Designing a minibinder against cerato-platanin

The target is cerato-platanin from Polyporales.

Target sequence: MHFSIGLRTAALLAALPASLAAQYHLSVSYDSVYDNYDSSVNTVACSSKLRSMGFDTLGSIPTFPNIGGAMLVSKSGSDNCGTCWKLEYNNRTVAVLVIDSTDDGFNISKDAYIKLDSMSTGRLEASATEVSVSDCGL

Starting binder sequence: QELEGLSPEEAIKKMKEIIKNPKVQLSISEAKEYIKVLKEIAKDTKGQQESMIEMFIQELAKRIAKQ

All structures and outcomes here are predicted by a model rather than measured, so real binding may differ.

Design 1. What does M55->V, in the binder's third helix, do to the starting sequence?

Result: The swap is computed to be strongly unfavorable. Binder M55 rests against target Y24, L26, M71 and L72, and with valine the binder cannot be placed reliably. A short, branched side chain probably cannot span this hydrophobic patch. The starting sequence remains the template, meaning the best design so far, on which each swap is made and judged.

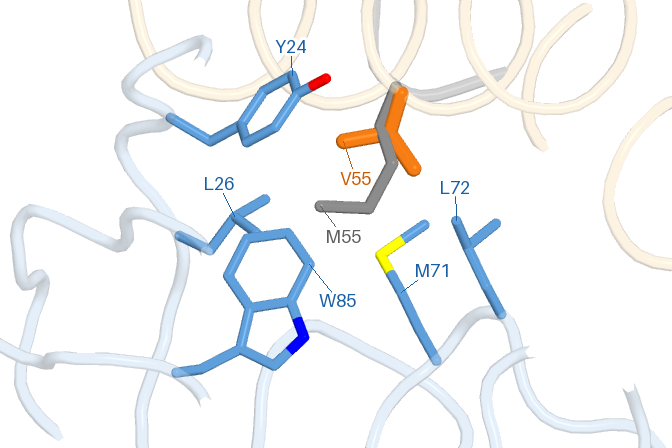
M55->V overlaid on the template's pose, with the old side chain in gray, the new one in orange and target Y24, L26, M71, L72 and W85 in blue. Only one of the repeated predictions is pictured each time, with dashes for its possible hydrogen bonds; the text counts only contacts that most of the models share.

Design 2. How does I19->V, in the binder's first helix, fare?

Result: It is computed to be neutral. Isoleucine and valine both only graze target L72, so the lost methyl group seems to matter little here. Binder K20 gains a contact with target M71, to no clear benefit. The template keeps I19.

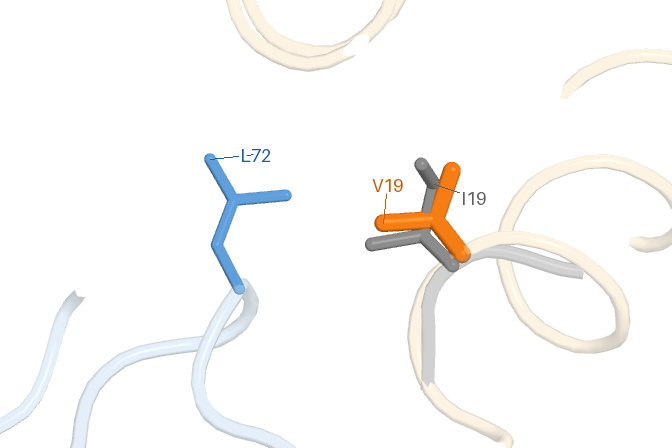
I19->V beside target L72.

Design 3. What follows from S51->M in the binder's third helix?

Result: The computed effect is strongly unfavorable. Binder S51 lies against target Y24, H25 and L26 and hydrogen bonds to the H25 backbone. Methionine lacks the hydroxyl and may be too bulky so close to this strand, which could explain why no dependable complex is predicted. S51 stays.

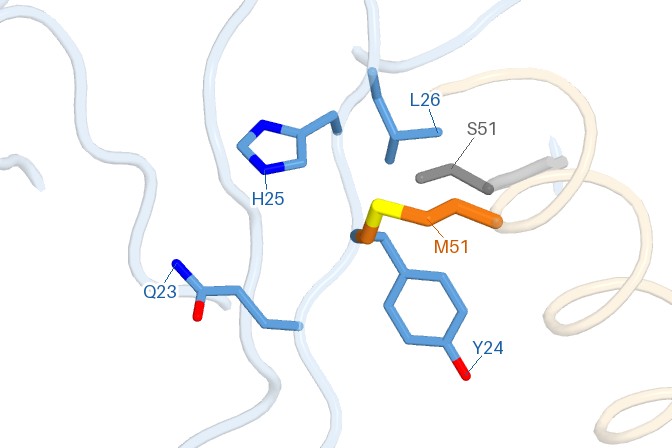
S51->M with target Q23, Y24, H25 and L26.

Design 4. Further along that helix, what does E59->T do?

Result: This swap is computed to be highly unfavorable. Binder E59 hydrogen bonds to N80 in a target loop, whereas threonine only brushes N80 and L72. Binder M55 also loses its contact with target M71. Threonine is probably too short to supply the bond, and the template is unchanged.

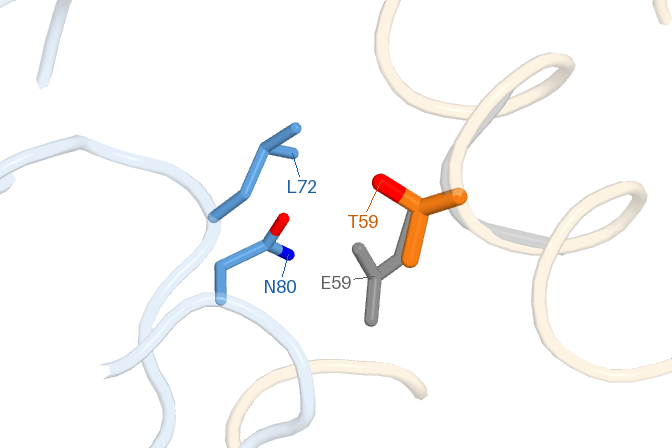
E59->T near target L72 and N80, with the old binder overlaid on the new pose.

Design 5. What happens with K16->P in the binder's first helix?

Result: Proline is computed to be strongly unfavorable. Binder K16 forms a salt bridge with target D104, and the variant has no reliable placement. Proline both removes the charge and tends to disrupt helices, effects this design cannot separate. The swap is dropped.

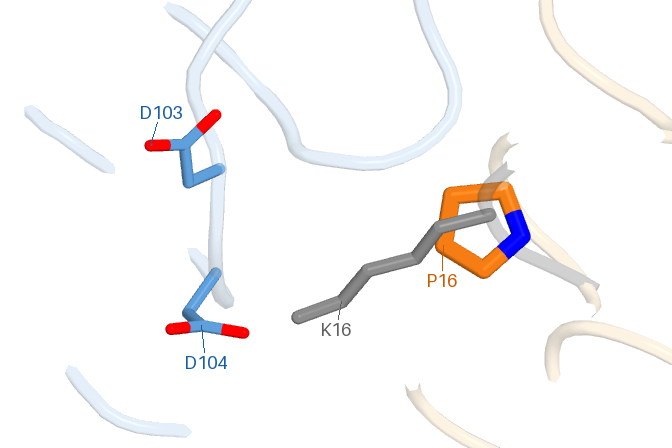
K16->P overlaid on the template's pose, near target D103 and D104.

Design 6. How does K32->E, in the binder's second helix, compare with the template?

Result: The charge reversal is computed to be favorable. Neither residue makes a steady contact with the target. Elsewhere, binder K20 now touches target S74 and binder Q48 adds a hydrogen bond to target S27, while binder M52 loses contact with target D104. Any effect seems indirect, and the contacts do not establish its cause. This design becomes the template.

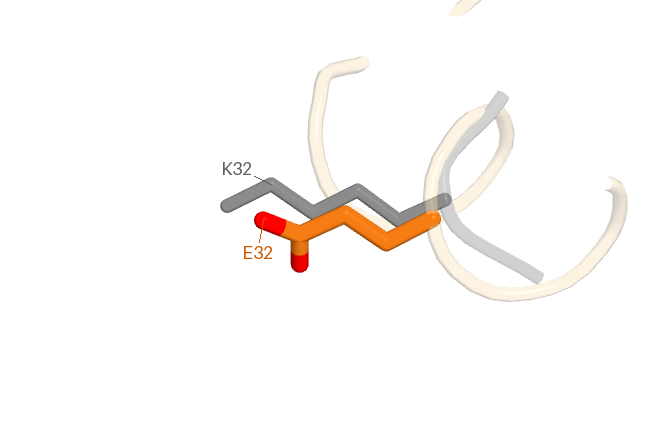
K32->E, with no target residue close enough to be drawn.

Design 7. What is the effect of K16->A in the binder's first helix?

Result: It is computed to be strongly unfavorable. In the template, binder K16 pairs with target D104 and hydrogen bonds to the backbone of target D103. With alanine, the binder's position becomes uncertain. Since alanine suits helices yet fares as poorly as proline, the loss of lysine's contacts is the likely shared cause. K16 is retained.

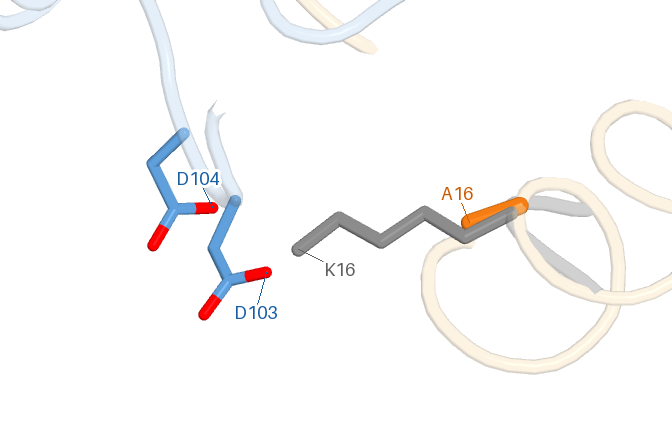
K16->A overlaid on the template's pose, beside target D103 and D104.

Design 8. What does F56->S do in the binder's third helix?

Result: Serine is computed to be highly unfavorable. The ring of binder F56 sits against target M71 and L72, while serine hardly reaches L72. Binder I19 and K20 gain contacts with L72, but K20 loses its hydrogen bond to the M71 backbone. A small polar group probably leaves this nonpolar surface poorly covered. F56 stays.

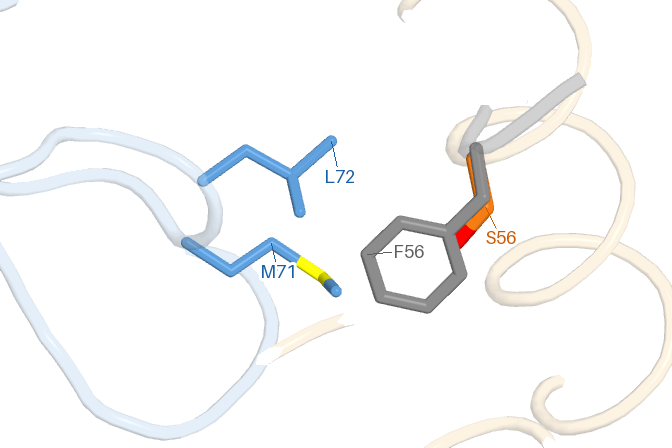
F56->S with target M71 and L72.

Design 9. And what about F56->L at the same binder position?

Result: The computed outcome is again strongly unfavorable. Leucine is hydrophobic, but it loses target M71 and only skims L72. Binder Q48 also gives up its hydrogen bonding to target S27, and binder S51 its contact with target L26. Together with serine, this suggests that the ring's size and shape matter. The template keeps phenylalanine.

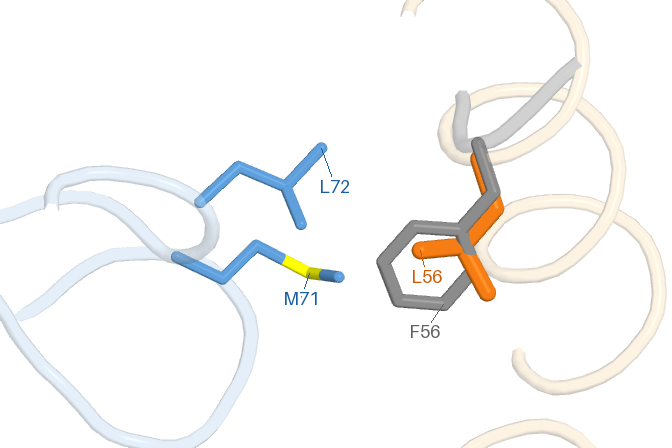
F56->L with target M71 and L72.

Design 10. How does G47->S, in the loop before the binder's third helix, turn out?

Result: This swap is computed to be strongly unfavorable. Glycine lightly touches target H25 and E125, and serine only E125. Next door, binder Q48 loses its contact with target L26 and its hydrogen bonding to target S27. Glycine may permit a backbone shape that positions Q48, and it stays in the template.

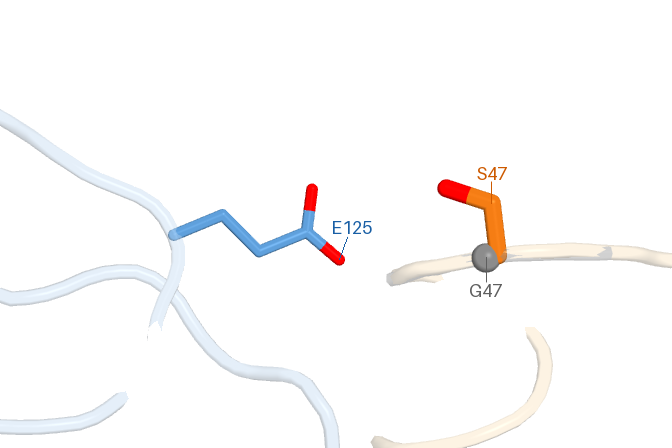
G47->S near target E125, with the old binder overlaid on the new pose.

Design 11. What comes of E59->D in the binder's third helix?

Result: Aspartate is computed to be unfavorable. It keeps the hydrogen bond to target N80 and adds contact with target L72. Among other shifts, binder K20 exchanges its contact with target S74 for a bond to the V73 backbone, and binder Q48 loses a bond to target S27. The penalty is smaller than threonine's, suggesting that the N80 bond helps and is best made at glutamate's length. E59 remains.

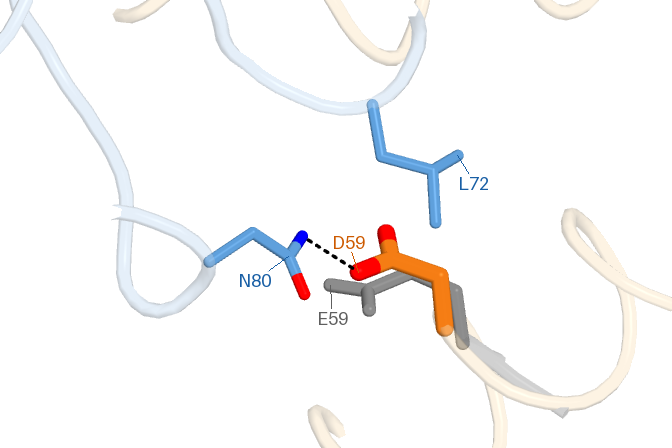
E59->D with target L72 and N80.

Design 12. What does M52->W do in the binder's third helix?

Result: The swap is computed to be highly unfavorable. Methionine touches target M71, while tryptophan also reaches target D103 and D104 and hydrogen bonds to D104. However, binder K16 loses its salt bridge to D104, and binder Q48 its hydrogen bonding to target S27. The bulky ring seems to gain its contacts at the expense of more valuable ones, and it is not kept.

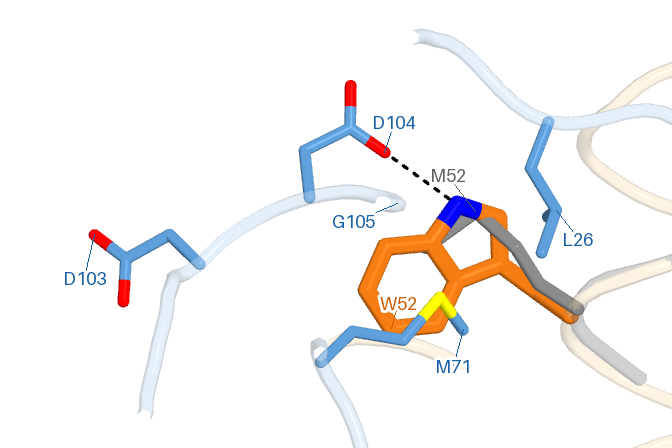
M52->W among target L26, M71, D103, D104 and G105.

Design 13. How does M52->K fare at that position?

Result: Lysine is computed to be favorable. It preserves the contact with target M71, adds target L26 and forms a salt bridge with target D104, although binder Q48 loses a hydrogen bond to target S27. Lysine plausibly suits this border between nonpolar and acidic surface, having a slim hydrocarbon stem and a positive tip. The template now carries E32 and K52.

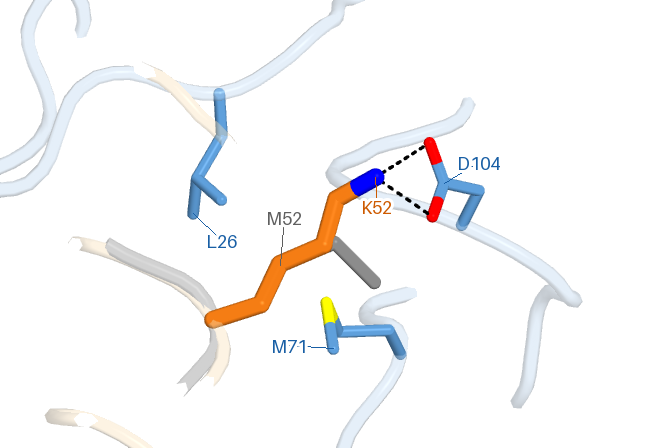
M52->K with target L26, M71 and D104.

Design 14. What happens when the binder takes K52->R?

Result: The change is computed to be unfavorable. Arginine retains target M71 and the salt bridge to D104 but loses L26. Binder M55 gains contacts with target M71 and W85, and binder K62 pairs with target E130, yet these do not compensate. Charge alone seems insufficient, and arginine's broad tip may fit less well. K52 stays.

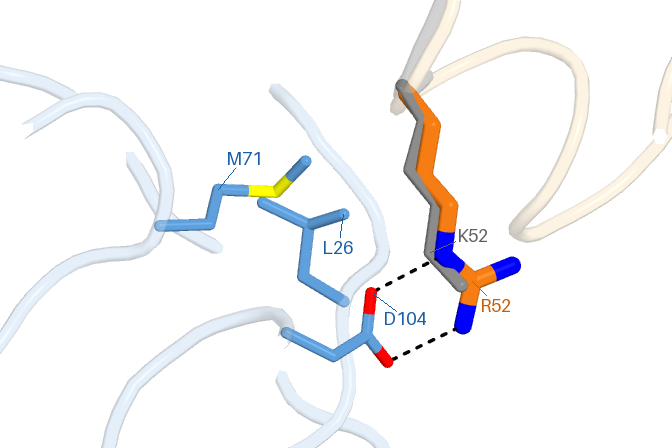
K52->R with target L26, M71 and D104.

Design 15. What is the effect of E54->Q in the binder's third helix?

Result: The computed effect is neutral. Both side chains make only glancing contact with target Y24, and no other contacts change. The negative charge appears to matter little at this edge of the interface. The template keeps E54.

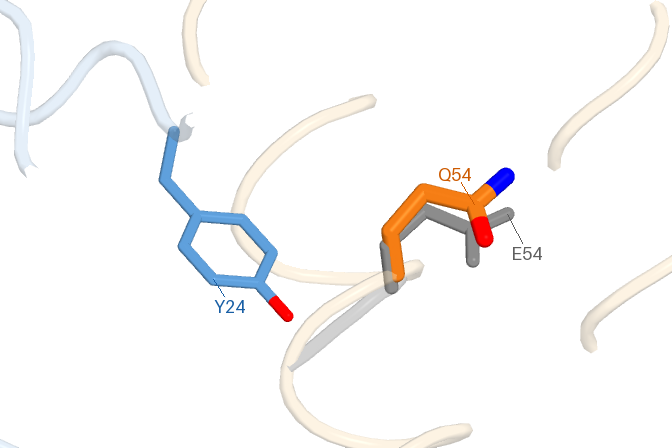
E54->Q beside target Y24.

Design 16. What does I19->V do in a binder that carries E32 and K52?

Result: Here it is computed to be strongly unfavorable. Binder I19 still only grazes target L72, yet with valine no trustworthy arrangement of the complex emerges. The contacts do not explain this. The same swap is neutral in design 2, so its effect may depend on the rest of the sequence. I19 is retained.

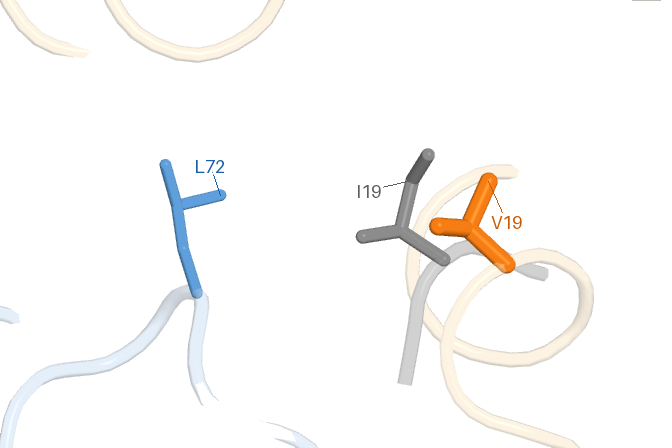
I19->V overlaid on the template's pose, beside target L72.

Design 17. How does K20->Q, in the binder's first helix, compare with the template?

Result: Glutamine is computed to be unfavorable. Like lysine, it hydrogen bonds to the backbones of target M71 and T102, and its own backbone adds a bond to that of target K75. Binder K16 and M55 gain contact with M71, and binder I19 with target L72. These gains leave the outcome unexplained, though lysine's charge may suit backbone carbonyls better. K20 stays.

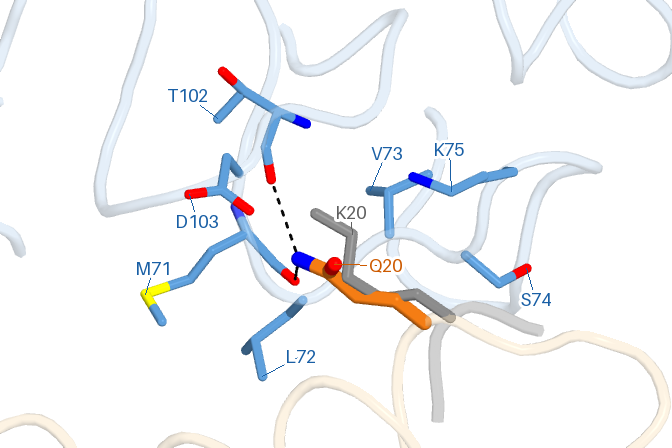
K20->Q with target M71 through K75, T102 and D103.

The best overall is design 13, which combines K32->E and M52->K. It is computed to be far more favorable than the start, and its interface is predicted with confidence.

Final binder sequence: QELEGLSPEEAIKKMKEIIKNPKVQLSISEAEEYIKVLKEIAKDTKGQQESKIEMFIQELAKRIAKQ

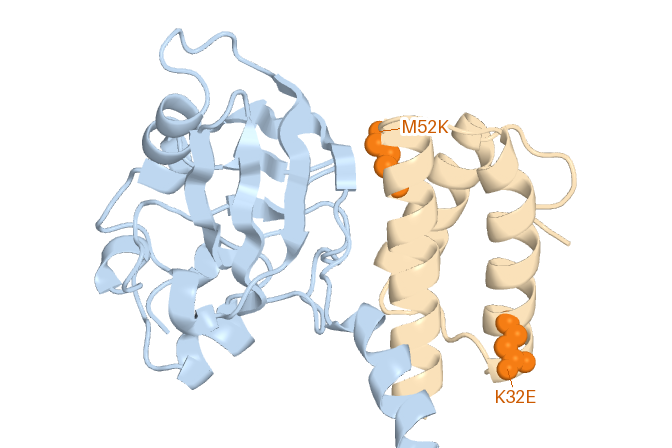
The whole final complex, with the target in pale blue, the binder in pale orange and the side chains from K32->E and M52->K as orange spheres.

Against this target, the predictions favor a third helix that covers the hydrophobic patch with large side chains: binder M55 on target Y24, L26 and L72, and aromatic F56 on target M71 and L72. Beside these, they favor a small polar S51 and a Q48 bonding to the backbones of target H25 and S27, with glycine at binder position 47. Binder E59 reaches target N80, and K66, which no swap tests, pairs with target D79.

They also favor lysines at binder positions 16 and 52 for target D104, another at 20 for the target's loop backbones, and glutamate at 32, away from the interface. For predicted binding, avoid shortening binder residues 16, 55, 56 or 59, adding bulk at 47, 51 or 52, or assuming that a lightly touching residue such as I19 is free to change.